The starting design was a nanobody that sat against a mostly helical face of the bacterial ribonuclease VapC, reaching it with all three complementarity-determining regions (CDRs).

Target sequence: MLVLADTTVLIDYLRNAPSAERLERLLVRGDVVCTTAINIEEIVRGLRSAERGVATRLVAGLVIVPLGAREGWQAGAWRSHFGARGTTLSQAHCLIAAAALSADALLATGNPKDFPMTEIVVEHWPVGR

Starting nanobody: DVQLVESGGGLVHPGGSLRLSCAASGRTSDLFVMGWFRQAPGKDREFVAAILWFSGSTYYADSVQGRFTISRDNDKNSVYLQMNSLKPEDTAVYYCAASEVLRNVLLPENYDYWGRGTQVTVSS

Predicted complex (target, then binder):
Amino acid sequence: MLVLADTTVLIDYLRNAPSAERLERLLVRGDVVCTTAINIEEIVRGLRSAERGVATRLVAGLVIVPLGAREGWQAGAWRSHFGARGTTLSQAHCLIAAAALSADALLATGNPKDFPMTEIVVEHWPVGR
Amino acid sequence: DVQLVESGGGLVHPGGSLRLSCAASGRTSDLFVMGWFRQAPGKDREFVAAILWFSGSTYYADSVQGRFTISRDNDKNSVYLQMNSLKPEDTAVYYCAASEVLRNVLLPENYDYWGRGTQVTVSS
């Protein structure tokens, strides 16, 4: 099973690790966990200095799904489609969703409302304890 | 680089106990996983136990669950394997291993650093 971990899931592990064990179990048991450059940027933007070492080690164990033209076309189509119907999605969320689609990955997120497109499987991982 | 040194191996009767130690030195602040593997003669190296440095979570092979306990002492950069209710099939060379990255802990190829091993013999 391939899981794409959204920023909220990765931050939850860094800050709530004993309680946020789901990500750890996947990695320990040999499931492939991936993320994107956007998720890394979002983590680094808010990273505390004491977290940098652990964050680097966590990311080193993940597969990075590239964002190319294919993902750009898909993300743009979703933003246009949902925007025409009154729902403004962010560029970041649409690119992350496009990466999940390209990788045929389940998208794990603390904020499933940010990912309303039905072409991907979105799983809510509650965060913030 | 990280250096790992095991100690505590020896000969014990079935049902007995041993405590293995693994002292880590060098760039130990980069470690994410430490664990134990064992290798009996003629067999592949197999997973025994692991402890994750950041979270403190522990993992055990089914064959040792309930009998072995892995623990750590962060002040001494050491991990320990308490082995109780030892059986002849536990006879092996026990290796300490460590990785800077969290990947499948069951696979020896995911560990960057290895000790030389310590012999454990359980003999009736």
């Amino acid at each position: 099973m391939l899981v794409l971990a959204d920023t909220t899931v990765l931050i939850d592990y860094l800050r709530n690790a004993p309680s946020a064990e789901r990500l750890e179990r996947l990695l320990v048991r040999g499931d492939v966990v991936c993320t994107t450059a956007i998720n890394i940027e979002e983590i680094v933007r808010g990273l505390r200095s004491a977290e940098r070492g652990v964050a680097t080690r966590l990311v080193a164990g993940l597969v990075i799904v590239p964002l190319g033209a294919r993902e750009g076309w898909q993300a743009g189509a979703w933003r246009s489609h949902f925007g025409a119907r009154g729902t403004t999605l962010s560029q970041a969320h649409c690119l992350i969703a496009a990466a999940a689609l390209s990788a045929d990955a389940l998208l794990a997120t603390g904020n499933p409302k940010d990912f309303p497109m039905t072409e991907i499987v979105v799983e809510h991982w509650p965060v913030g304890r | 680089d990280v250096q790992l040194v095991e100690s505590g191996g020896g000969l014990v009767h079935p049902g007995g106990s041993l405590r293995l130690s693994c002292a880590a030195s060098g760039r130990t602040s980069d470690l994410f996983v430490m664990g134990w593997f064992r290798q009996a003669p003629g067999k592949d190296r197999e997973f025994v136990a692991a402890i994750l440095w950041f979270s403190g979570s522990t993992y055990y092979a089914d064959s040792v669950q309930g009998r072995f306990t892995i623990s750590r002492d962060n002040d001494k950069n050491s991990v320990y394997l308490q082995m109780n209710s030892l059986k002849p099939e536990d006879t092996a060379v026990y290796y300490c291993a460590a990785s800077e990255v969290l990947r499948n802990v069951l696979l020896p190829e995911n560990y960057d650093y290895w000790g030389r091993g310590t012999q454990v013999t359980v003999s009736s």

All structures and binding changes described here were computed from modelled interfaces, and none was measured. Residues are numbered sequentially along each chain, not by an antibody scheme.

In CDR1, F32 lay against the target's V54 and R57, while R27 was close to the like charge of that arginine. CDR2 surrounded the target's E24: L52 touched it, and S55, S57 and Y59 hydrogen-bonded to it. The binder's F54 nestled among the target's Y13, L14, A17 and V54. CDR3 residues 101 to 105 ran across the target's A60, L27, G30 and V28. Each variant was built on the best design so far, the incumbent, and compared with it.

The substitution F32M in CDR1 was predicted to leave binding essentially unchanged. Methionine stayed against the target's R57 but no longer reached its V54, and the binder's F54 lost the target's A17. A flexible nonpolar chain apparently could stand in for the ring, but offered no advantage, so F32 stayed.

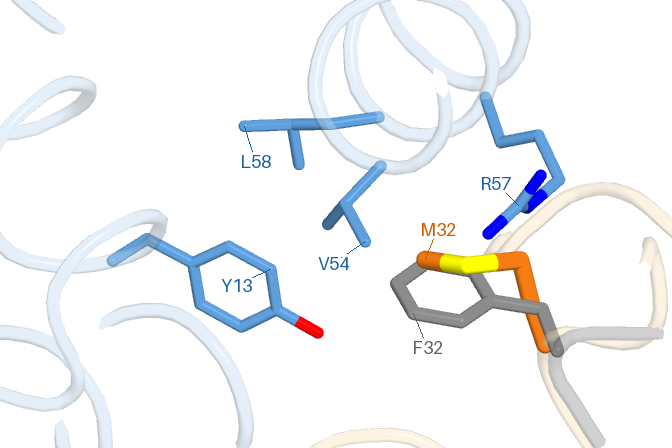
F32M is shown with the target's Y13, V54, R57 and L58, the old side chain in gray, the new in orange and target residues in blue. In every panel, a dashed line is a polar contact in that particular model; some don't hold up in repeat predictions, and the text doesn't count them.

Three CDR2 substitutions together, L52M, F54Y and Y59R, were predicted to diminish binding. The model could not place this variant reliably, so its contacts are unknown. The substitutions had altered two neighbors of the target's E24 and added a hydroxyl to a ring in largely nonpolar surroundings. Any of them might have been responsible, and none was kept.

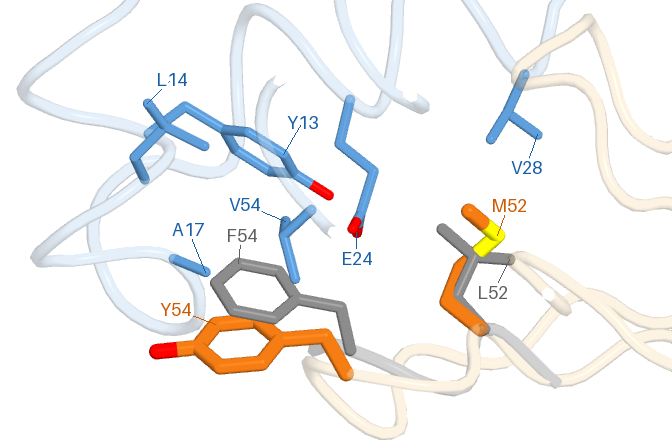
F54Y and L52M, laid onto the earlier design's pose, are shown with the target's Y13, L14, A17, E24, V28 and V54.

Pairing L52I with W53L, both in CDR2, was predicted to boost binding greatly. Isoleucine touched the target's E24 as leucine had, and neither residue at position 53 made lasting contact with the target. The contacts therefore did not explain the gain. A β-branched residue beside a smaller neighbor may have shaped the loop more favorably. This variant became the incumbent.

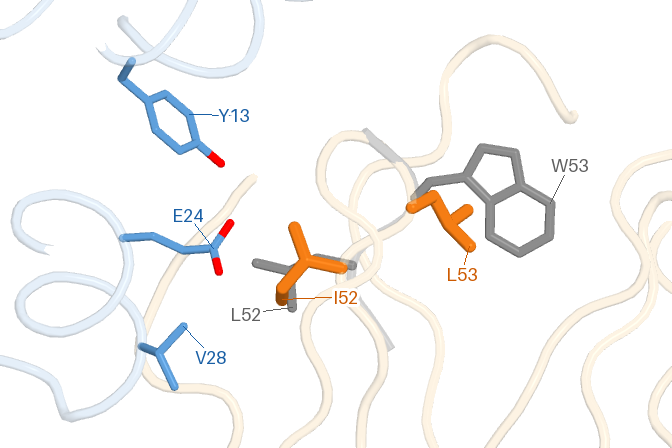
L52I and W53L are shown with the target's Y13, E24 and V28.

V101L, in CDR3, brought a predicted boost in binding. Both side chains rested on the target's A60, although in the variant the binder's R103 lost its hydrogen bond to that alanine's backbone. Leucine's longer reach may have covered the small nonpolar patch well enough to outweigh the loss. L101 was carried forward.

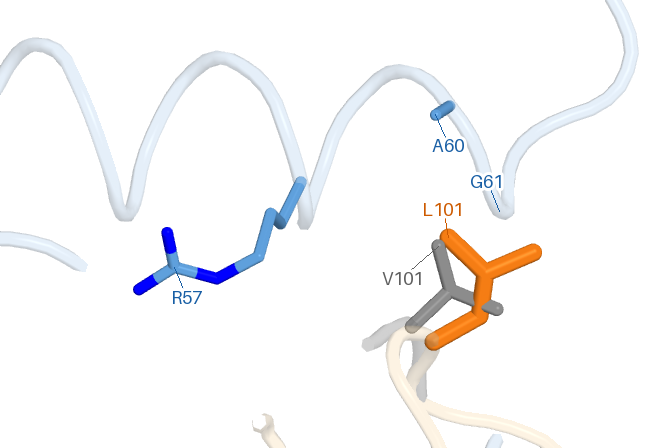
V101L is shown with the target's R57, A60 and G61.

With F32Y in CDR1, predicted binding diminished sharply. The incumbent's phenylalanine touched the target's V54, R57 and L58, whereas tyrosine gained a hydrogen bond to the target's Y13 and lost L58. Since methionine had been tolerated here, the likely difficulty was accommodating a hydroxyl on a rigid ring, a cost the new bond did not repay. F32 was retained.

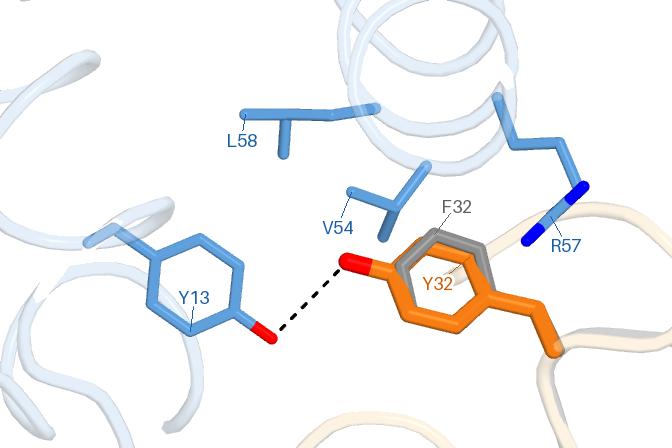
F32Y is shown with the target's Y13, V54, R57 and L58.

The combination of S57F in CDR2 and L101T in CDR3 was predicted to diminish binding greatly. Phenylalanine traded serine's hydrogen bond to the target's E24 for contact with E21 and E24, placing a nonpolar ring beside acidic side chains. Threonine still met the target's A60, but with less nonpolar surface. The binder's V105 also lost a backbone hydrogen bond to the target's V28. Either substitution could have done the damage, and both were discarded.

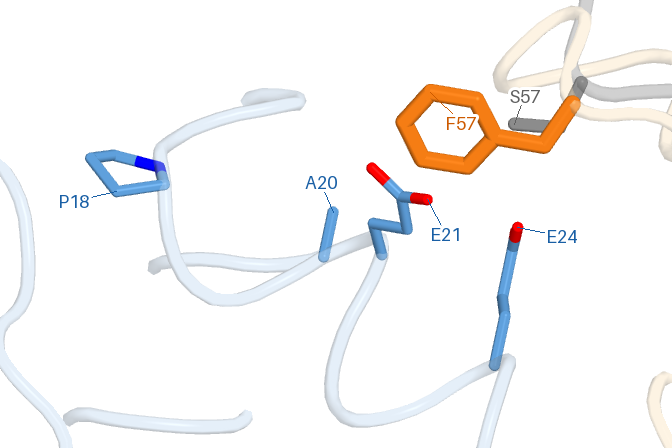
S57F is shown with the target's P18, A20, E21 and E24.

A large drop in binding was predicted for L102R in CDR3. Leucine had been lodged among the target's Y13, E24, L27 and V28, and with arginine no dependable pose emerged. A long, charged side chain probably suited this mostly hydrophobic site poorly, even with a glutamate nearby. The incumbent stood.

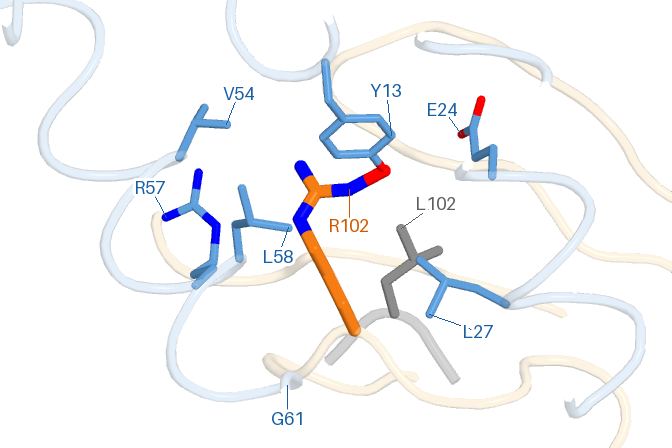
L102R is shown with the target's Y13, E24, L27, V54, R57, L58 and G61.

Removing a CDR2 side chain with S57G made no appreciable difference to predicted binding. The hydrogen bond to the target's E24 disappeared, and glycine only grazed that residue. The binder's Y59 gained packing against E24, while S55 lost touch with the target's P18. The serine's bond seemed dispensable, perhaps because the glutamate had other partners. The incumbent was unchanged.

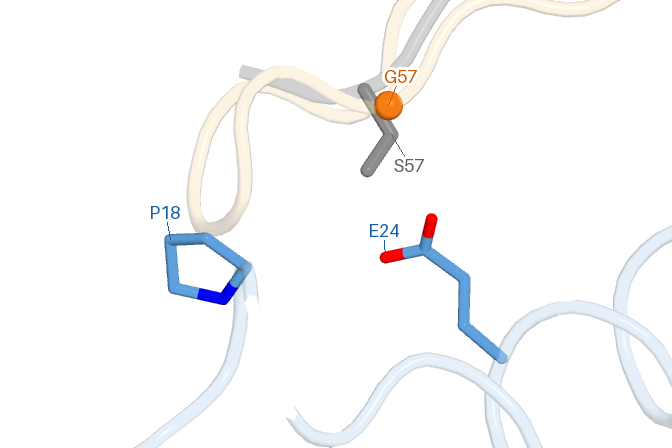
S57G is shown with the target's P18 and E24.

When S57G was joined by L106Y and P108A in CDR3, the variant was predicted to boost binding. The CDR2 contacts shifted as they had with glycine alone. Y106 brushed the target's V28 and R29, where leucine had made no consistent contact, and position 108 had no stable contact before or after. Because S57G alone was neutral, the gain probably needed one or both CDR3 substitutions, perhaps through added coverage or a relaxed loop. All three entered the incumbent.

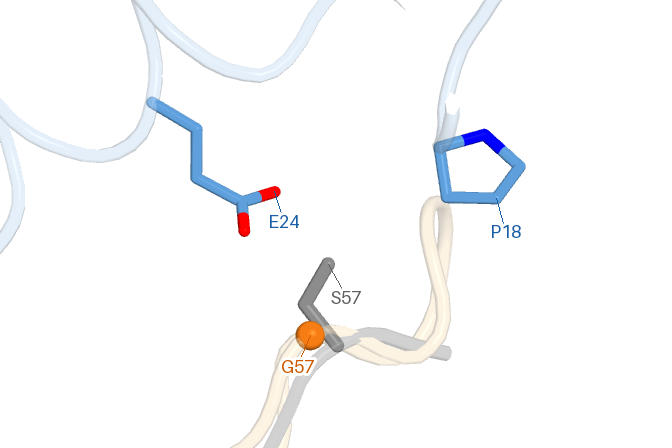
S57G is shown in this variant with the target's P18 and E24.

The reversions I52L and G57S, together with V105L in CDR3, were predicted to diminish binding. Serine regained its hydrogen bond to the target's E24, but position 52 lost the target's V28 and the binder's Y59 lost its packing against E24. L105 kept valine's side-chain contact and backbone hydrogen bond with V28. Restoring a hydrogen bond was thus not enough to offset the other changes, and the variant was set aside.

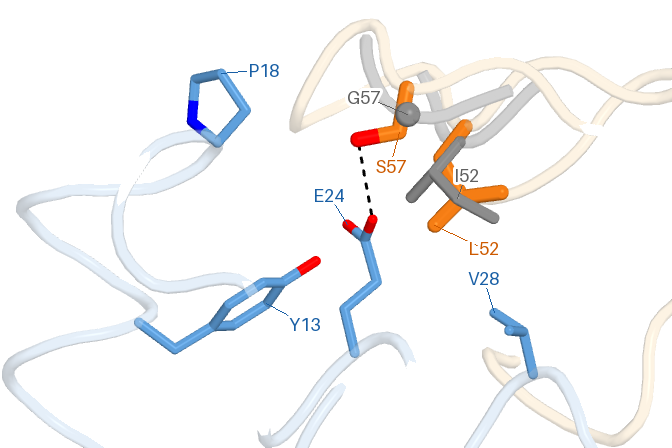
I52L and G57S are shown with the target's Y13, P18, E24 and V28.

Predicted binding also diminished with F54L in CDR2 and N104G in CDR3. The binder's L54 kept the target's Y13 and V54 but fell short of L14 and A17. Glycine preserved the backbone hydrogen bond to the target's L27 while giving up asparagine's contacts with R29 and G30. Both substitutions shrank the contact surface, a plausible cause that could not be divided between them. Neither was adopted.

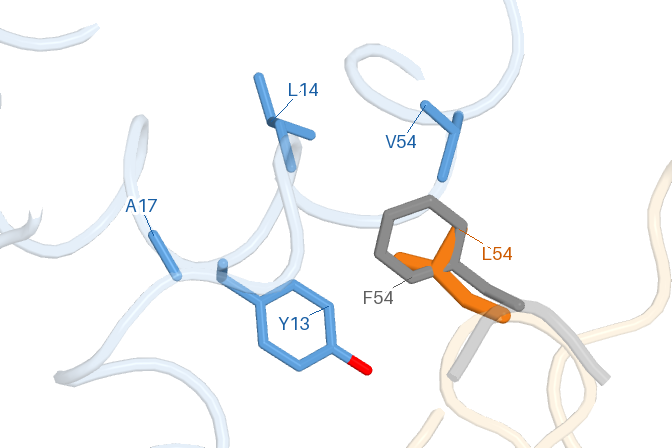
F54L is shown with the target's Y13, L14, A17 and V54.

On its own, I52L was predicted to diminish binding. Here leucine touched the target's E24 and V28 just as isoleucine did, but the binder's Y59 lost its packing against E24 and L102 lost the target's Y13. Isoleucine therefore appeared to help by positioning its neighbors. It was kept, and probably accounted for at least part of the earlier gain with W53L.

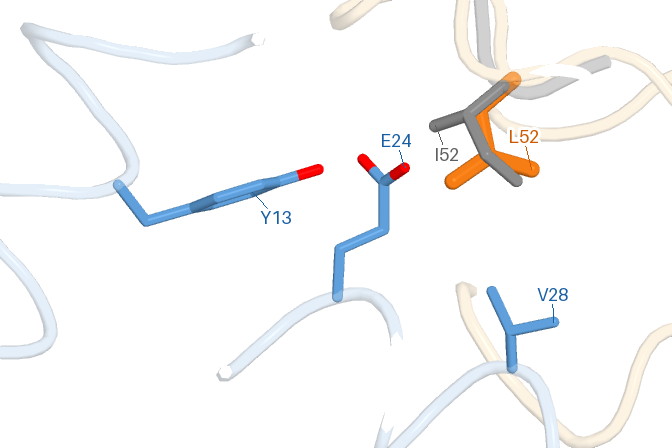
I52L is shown with the target's Y13, E24 and V28.

The CDR3 pair V105L and Y106D led to diminished predicted binding. L105 again preserved the contacts with the target's V28, but aspartate lost tyrosine's light touch on V28 and R29, and formed no steady pairing with that arginine. The binder's I52, F54 and L102 each lost a contact too, suggesting a looser fit overall. The two substitutions could not be judged separately, and the incumbent remained.

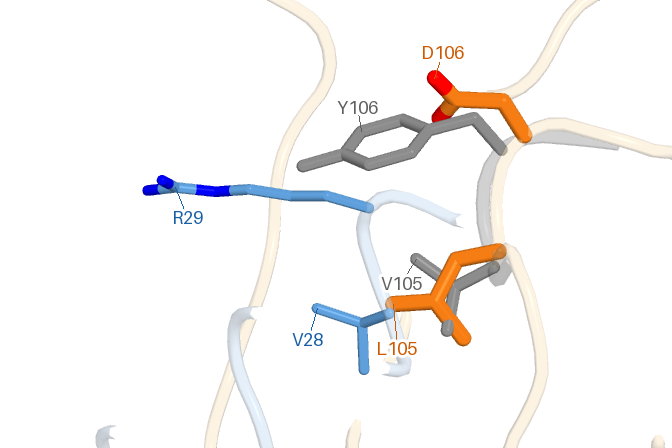
V105L and Y106D are shown with the target's V28 and R29.

S55H in CDR2 with L102M in CDR3 was predicted to diminish binding severely. Histidine abandoned serine's hydrogen bond to the target's E24 and bonded instead to its N16 and the backbone of Y13. Methionine kept leucine's contacts and added the target's V28, yet the binder's N104 lost its backbone hydrogen bond to the target's L27. The new contacts may have come at the expense of better-placed ones. Both substitutions were dropped.

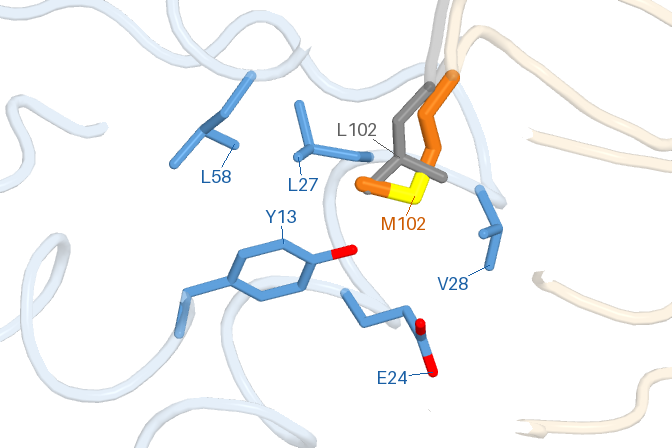
L102M is shown with the target's Y13, E24, L27, V28 and L58.

Combining F54I in CDR2 with E100R and L101P in CDR3 was predicted to diminish binding greatly. The variant's placement was too uncertain to read contacts from. It had removed a well-seated ring, reversed a charge near the target's R57, and put a backbone-restricting proline where leucine met the target's A60. Each was a plausible liability, and none was kept.

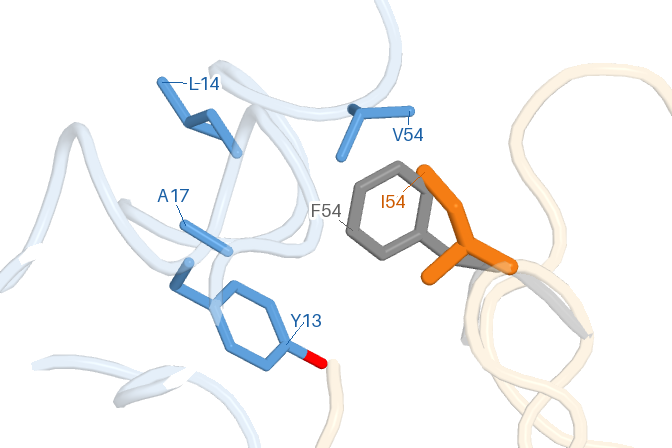
F54I is shown with the target's Y13, L14, A17 and V54.

The best design overall carried L52I, W53L, S57G, V101L, L106Y and P108A. It was predicted to bind far more strongly than the starting nanobody, through a confidently modelled interface.

Final nanobody: DVQLVESGGGLVHPGGSLRLSCAASGRTSDLFVMGWFRQAPGKDREFVAAIILFSGGTYYADSVQGRFTISRDNDKNSVYLQMNSLKPEDTAVYYCAASELLRNVYLAENYDYWGRGTQVTVSS

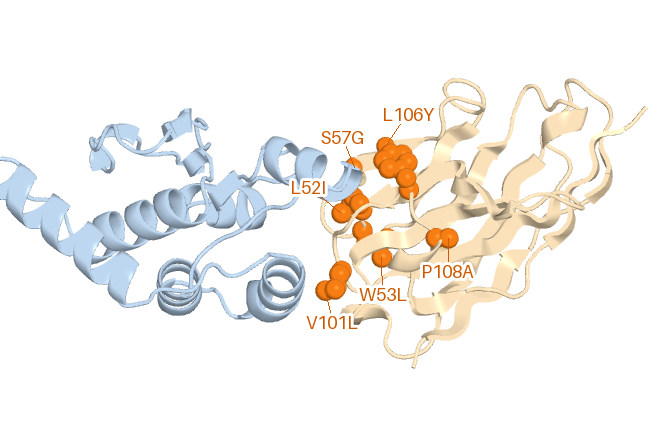
The whole final complex is shown with the target in pale blue, the binder in pale orange and the side chains that differ from the start as orange spheres.

Against this target, the predictions favored well-fitted nonpolar side chains on the helical face: phenylalanine at binder position 32 against the target's V54, R57 and L58, isoleucine at 52 beside E24 and V28, leucine at 101 over A60, and leucine at 102 among Y13, E24 and L27. F54 filled the site around the target's Y13 and L14, and every variant replacing it fared worse, though always with other substitutions present.

The favored polar contacts were hydrogen bonds from the binder's S55 and Y59 to the target's E24, and backbone bonds from N104 and V105 to the target's L27 and V28. Binder position 57 needed no side chain, while L53, Y106 and A108 were supported only in combination. The clearest things to avoid were tyrosine at 32, arginine at 102 and leucine at 52. An extra hydrogen bond did not make up for a poorer nonpolar fit in these predictions.